# Editing a minibinder against an iron-molybdenum cofactor biosynthesis protein

The starting design was a 79-residue minibinder set against a largely helical patch of a bacterial dinitrogenase iron-molybdenum cofactor biosynthesis domain-containing protein.

Target: MKIAIPIFKDRVAPHFGSSSEVLLVEIRSGSVHQEAKWDVGGQGPLEMARRLLDLGVDKIICGGIDRFYREWLINKGVSVDDNRKGKASEIIQKMLRDKKMFSPLKKGGN

Starting design: SEFLKIQGSPNLKDPDKHLEEMKKILKKLAEEEKSPKLKKAYKEGLAIVEKLMEKKGEITPLELIDAVNEIYRKYKAAQ

All complexes were modelled, so structures and binding outcomes alike are predictions, not measurements.

The binder's first helix made hydrogen bonds from Q7 to target R50 and, backbone to backbone, from G8 to target L46. In the following loop, P10 lay against target L46, and L12 against target F68 and Y69.

On the binder's fourth helix, P61, L62 and I65 covered the target's aromatic patch of F68, Y69 and W72, while D66 hydrogen-bonded to that tryptophan. Further along, V68 met target L46, N69 met target R50 and W72, and Y72 rested on target R50.

Each round edited the best binder so far, called the parent sequence.

## Around the target's R50 and aromatic patch

Round 1 tried D66K/N69L, and predicted recognition of the target deteriorated sharply. No reliable pose emerged. Lysine cannot accept the hydrogen bond that binder D66 took from target W72, and it may have brought positive charge too near target R50, although N69L could also have contributed.

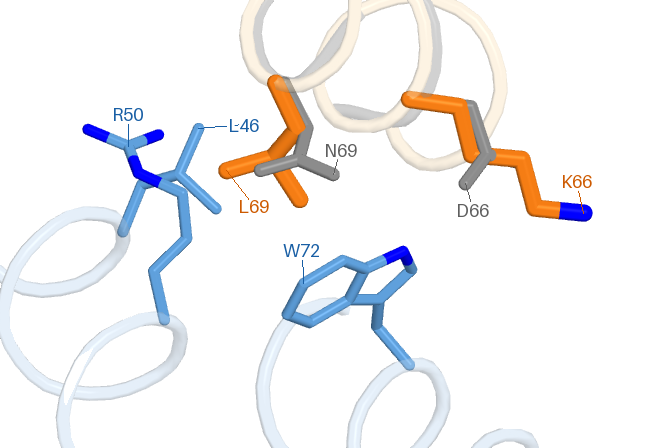
N69L and D66K laid onto the parent's pose, with old side chains gray, new ones orange, and target L46, R50 and W72 blue. Each close-up shows one of several predicted models, with close polar atoms joined by dashes; some don't hold up in repeat predictions, and the text doesn't count them.

In round 2, the L4F/I65M variant was a far weaker predicted binder than the parent sequence. It could not be placed with confidence. Binder L4 had only grazed target Q43, whereas I65 sat amid the aromatic patch, so exchanging that branched side chain for flexible methionine was the likelier problem.

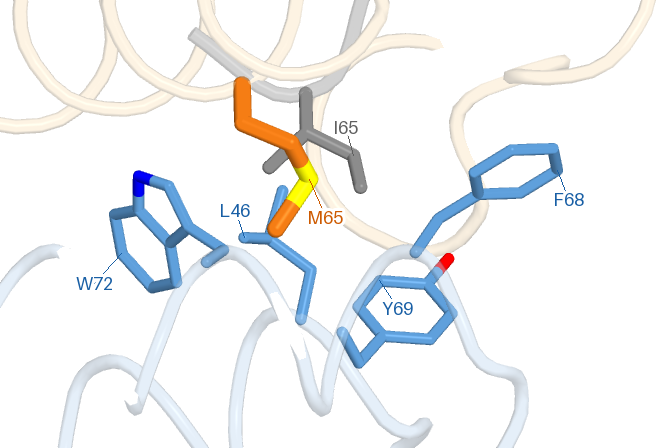
I65M beside target L46, F68, Y69 and W72.

Round 3's P10S/Y72R seemed to hurt modelled binding badly, leaving the pose uncertain. Serine may have loosened the loop where proline met target L46, and arginine would have put a like charge beside target R50.

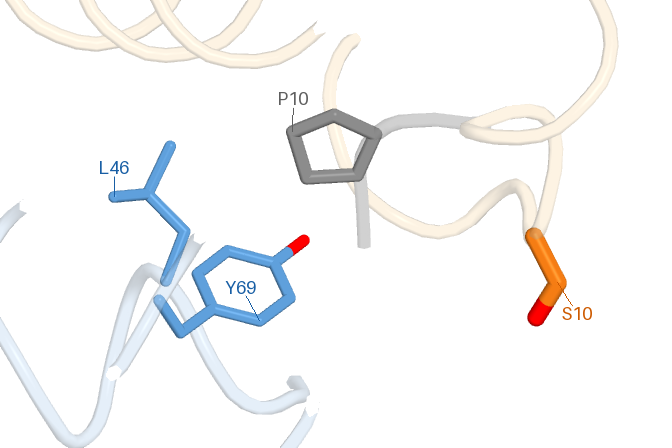
P10S laid onto the parent's pose, near target L46 and Y69.

Round 4 brought P61L/N69E: computed binding fell far below the parent's. Binder P61 had touched target F68, and N69 target R50. Glutamate should suit a neighbouring arginine, which cast suspicion on losing the proline, but there was no dependable pose to check.

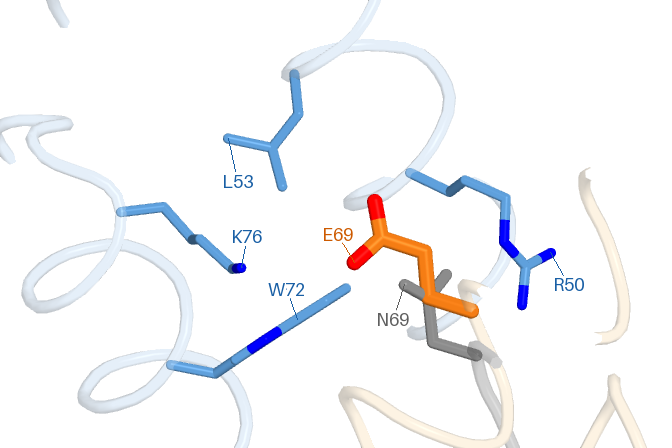
N69E among target R50, L53, W72 and K76.

With Q7F/Y72W in round 5, recognition was expected to deteriorate greatly. Both original residues had contacted target R50. Larger rings may have crowded that arginine, though the variant's placement was unresolved.

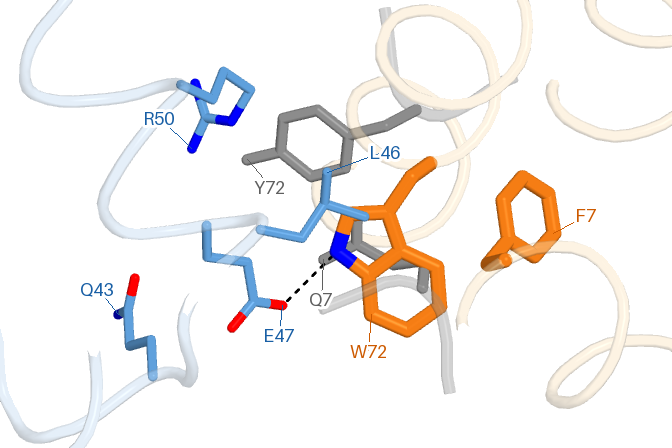
Y72W and Q7F with target Q43, L46, E47 and R50.

The I6L/N69D variant of round 6 was the stronger predicted binder and became the parent sequence. Aspartate kept the contact with target W72 and formed a salt bridge with R50, which neutral asparagine had merely rested against. Binder position 6 had no consistent target contact before or after, so the charge pair was the likelier explanation, although it was not tested alone.

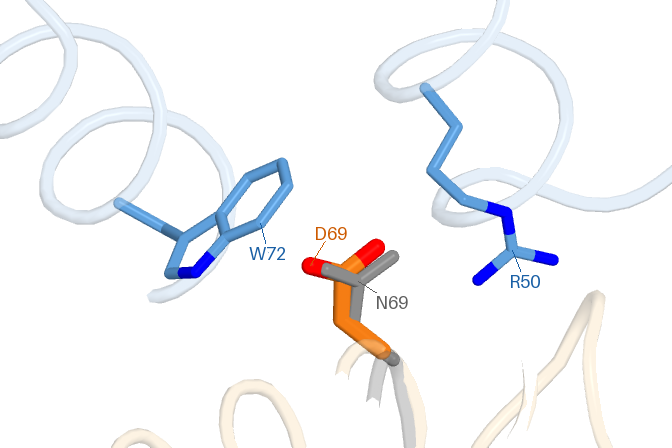
N69D beside target R50 and W72.

## The fourth helix and the end of the first

In round 7, P61M/Y72Q appeared very harmful to predicted binding. No trustworthy pose remained. Flexible side chains replaced the rings that had met target F68 and R50, plausibly weakening both ends of the fourth helix's contact surface.

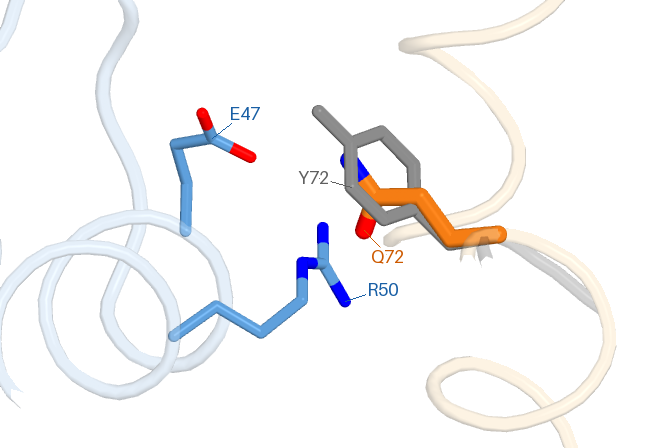
Y72Q laid onto the parent's pose, near target E47 and R50.

Round 8 introduced Q7D/Y72L: modelled binding deteriorated steeply. Binder Q7 had made a backbone hydrogen bond with target R50, and Y72 had lain against the same residue. The new contacts were uncertain, but leucine lacks the flat aromatic face that arginine often favors.

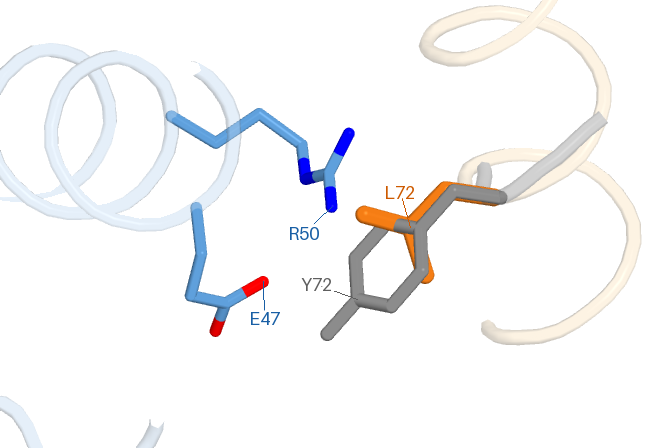
Y72L laid onto the parent's pose, beside target E47 and R50.

When S9N/D69E was made in round 9, predicted recognition improved, and both edits were carried forward. Binder N9 settled against target P45, which serine had only brushed. Binder E69 kept the salt bridge and the contact with target W72, and its longer side chain also packed against R50. Either edit could have helped. The result also suggested that glutamate itself had not been the trouble in round 4.

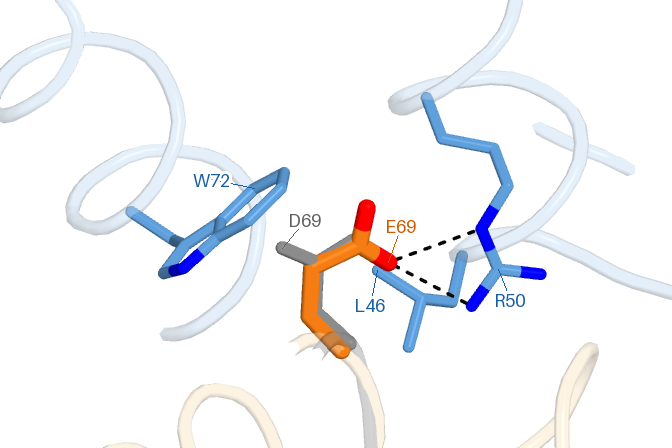
D69E with target L46, R50 and W72.

Round 10 built Q7D/L62I from the new parent sequence and gave a weaker predicted binder. Binder D7 gained a salt bridge with target R50 but sat near the negative E47. Isoleucine at 62 lost leucine's contact with target W72, and binder I65 lost target L46. Repulsion and poorer packing apparently outweighed the new charge pair.

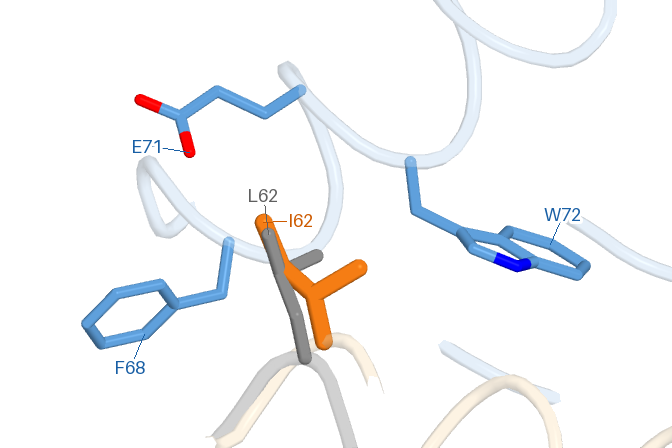
L62I beside target F68, E71 and W72.

K5Q/G8L, in round 11, seemed to hurt computed binding. Binder G8 had hydrogen-bonded to the backbone of target L46 and E47, whereas leucine simply leaned on E47. Binder N9, L62 and I65 lost contact with target P45, F68 and L46, respectively, and position 5 lost its faint touch on target Q43. A side chain at position 8 probably pushed the backbones apart.

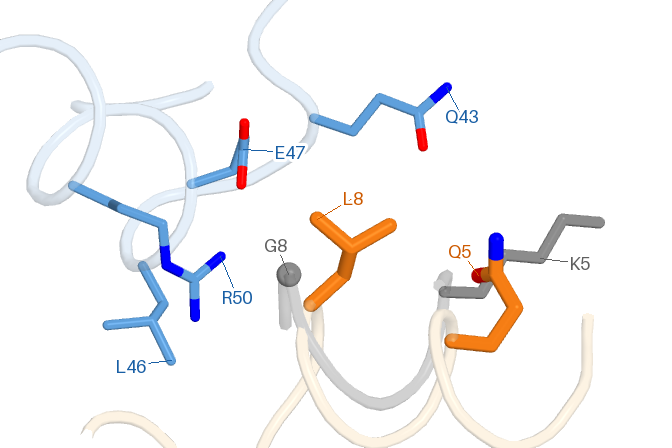
G8L and K5Q with target Q43, L46, E47 and R50.

## The middle of the fourth helix and the binder's loop

Round 12 tested L4Y/I65F: predicted binding dropped far below the parent's, with no reliable placement. Binder I65 had fitted among target L46, F68, Y69 and W72. As with methionine earlier, a different shape may have fitted poorly, though both variants also put an aromatic ring at position 4.

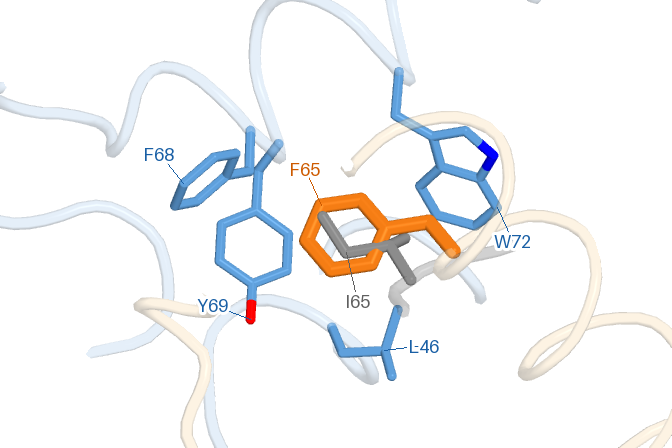
I65F among target L46, F68, Y69 and W72.

With E69K/Y72E in round 13, recognition was expected to worsen severely. The pose was unresolved, but lysine would have turned the attraction to target R50 into repulsion. Offering an acid at binder position 72, at the cost of the tyrosine ring, did not compensate.

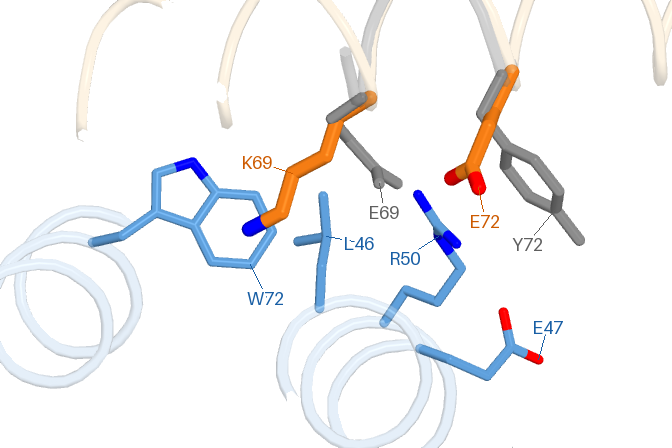
Y72E and E69K laid onto the parent's pose, with target L46, E47, R50 and W72.

Round 14's L12A/V68F variant was a much weaker predicted binder and had no convincing pose. Alanine was probably too short to cover target F68 and Y69 as leucine had, while phenylalanine may have overfilled valine's place against target L46.

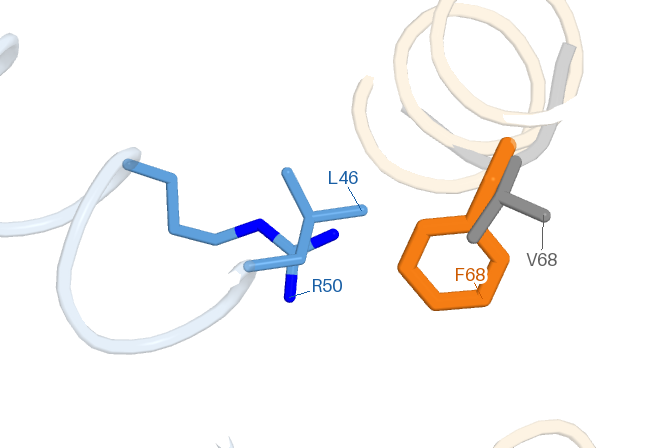
V68F laid onto the parent's pose, near target L46 and R50.

In round 15, N9W/P10F seemed to damage modelled binding heavily. The compact original residues had fitted against target P45 and L46. Large rings could have distorted this loop next to binder G8, though the variant's geometry remained uncertain.

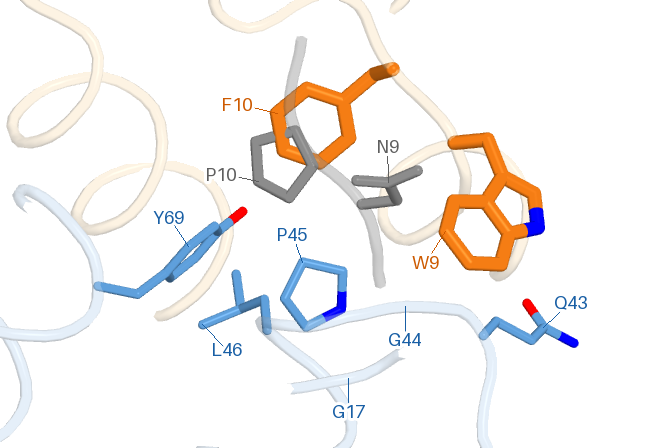
N9W and P10F laid onto the parent's pose, around target Q43, G44, P45 and L46.

Round 16 made L12H/D66M: computed binding deteriorated greatly, and no dependable pose emerged. Histidine offered target F68 and Y69 a more polar partner than leucine, and methionine was a poor substitute for aspartate in the hydrogen bond to target W72. Either change might have been responsible.

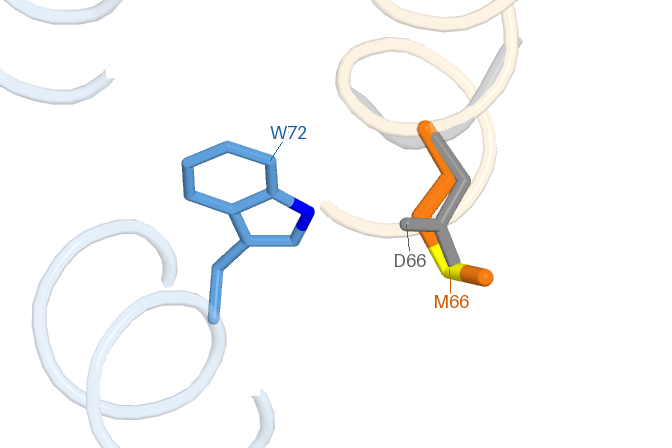
D66M laid onto the parent's pose, beside target W72.

## Along the target from Q43 to R50

Once P10L/Y72R was made in round 17, predicted recognition deteriorated sharply. Binder L10 still touched target L46, but G8 lost its backbone hydrogen bonds and N9 left target P45, suggesting that proline had held the loop in shape. Binder R72 still lay against target R50, now bringing positive charges together.

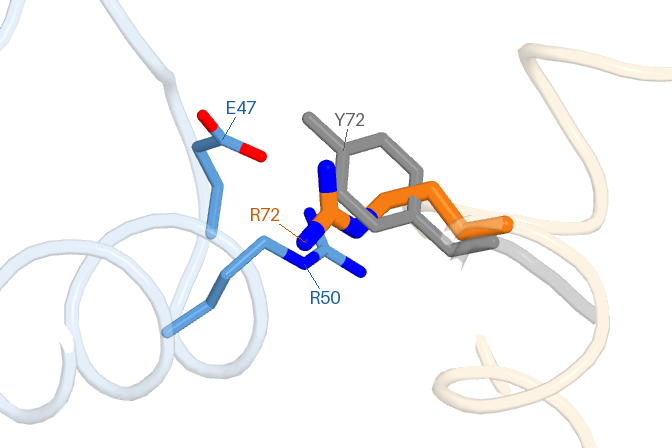
Y72R beside target E47 and R50.

The L4E/Q7S variant of round 18 was a stronger predicted binder and became the parent sequence. Binder E4 only grazed target Q43, as leucine had, and S7 retained the backbone hydrogen bond with target R50. These contacts did not explain the gain.

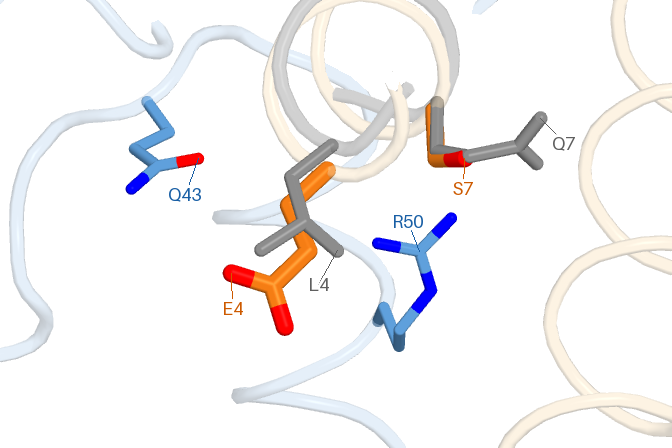
Q7S and L4E near target Q43 and R50.

Round 19's L12I/Y72E appeared to hurt predicted binding badly, and the variant could not be placed reliably. Isoleucine's different branching may have fitted target F68 and Y69 less well. Glutamate removed the ring lying on target R50 and may also have been repelled by target E47.

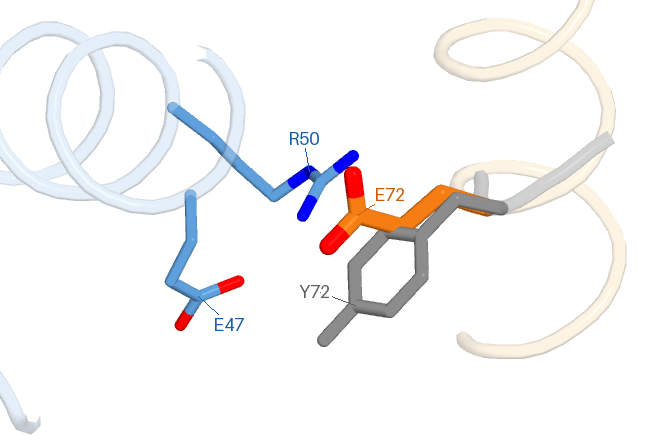
Y72E laid onto the parent's pose, with target E47 and R50.

## What this target wants from a binder

The best design came from round 18 and carried L4E/I6L/Q7S/S9N/N69E. It was predicted to bind far better than the start, with a confidently modelled interface.

Final design: SEFEKLSGNPNLKDPDKHLEEMKKILKKLAEEEKSPKLKKAYKEGLAIVEKLMEKKGEITPLELIDAVEEIYRKYKAAQ

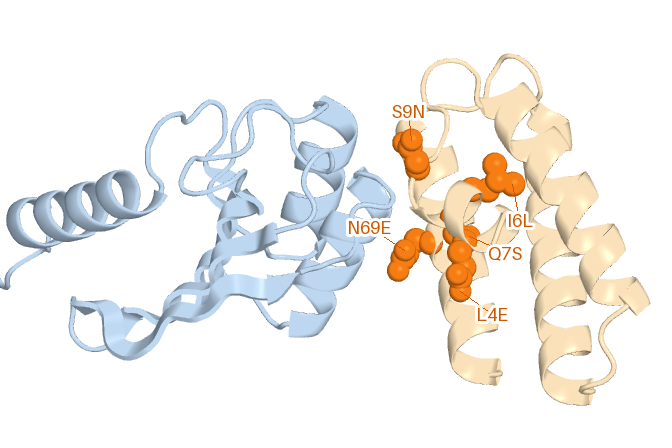
The whole final complex, with the target pale blue, the binder pale orange, and side chains that differ from the start as orange spheres.

The predictions favored moderately sized nonpolar side chains over the target's L46 and aromatic patch, namely binder L12, P61, L62, I65 and V68, with D66 accepting a hydrogen bond from target W72. Near target P45 and L46, they favored binder G8 for close backbone approach, followed by compact N9 and rigid P10. Target R50 was best served by an acid at binder position 69, tyrosine at 72 and a backbone hydrogen bond at 7, where serine and glutamine both fitted.

The predictions disfavored positive charge near target R50, aspartate at binder position 7, extra bulk at 8, 10, 65 or 68, and every tested replacement of binder Y72. Because edits always came in pairs, each of these single-position preferences remains an inference.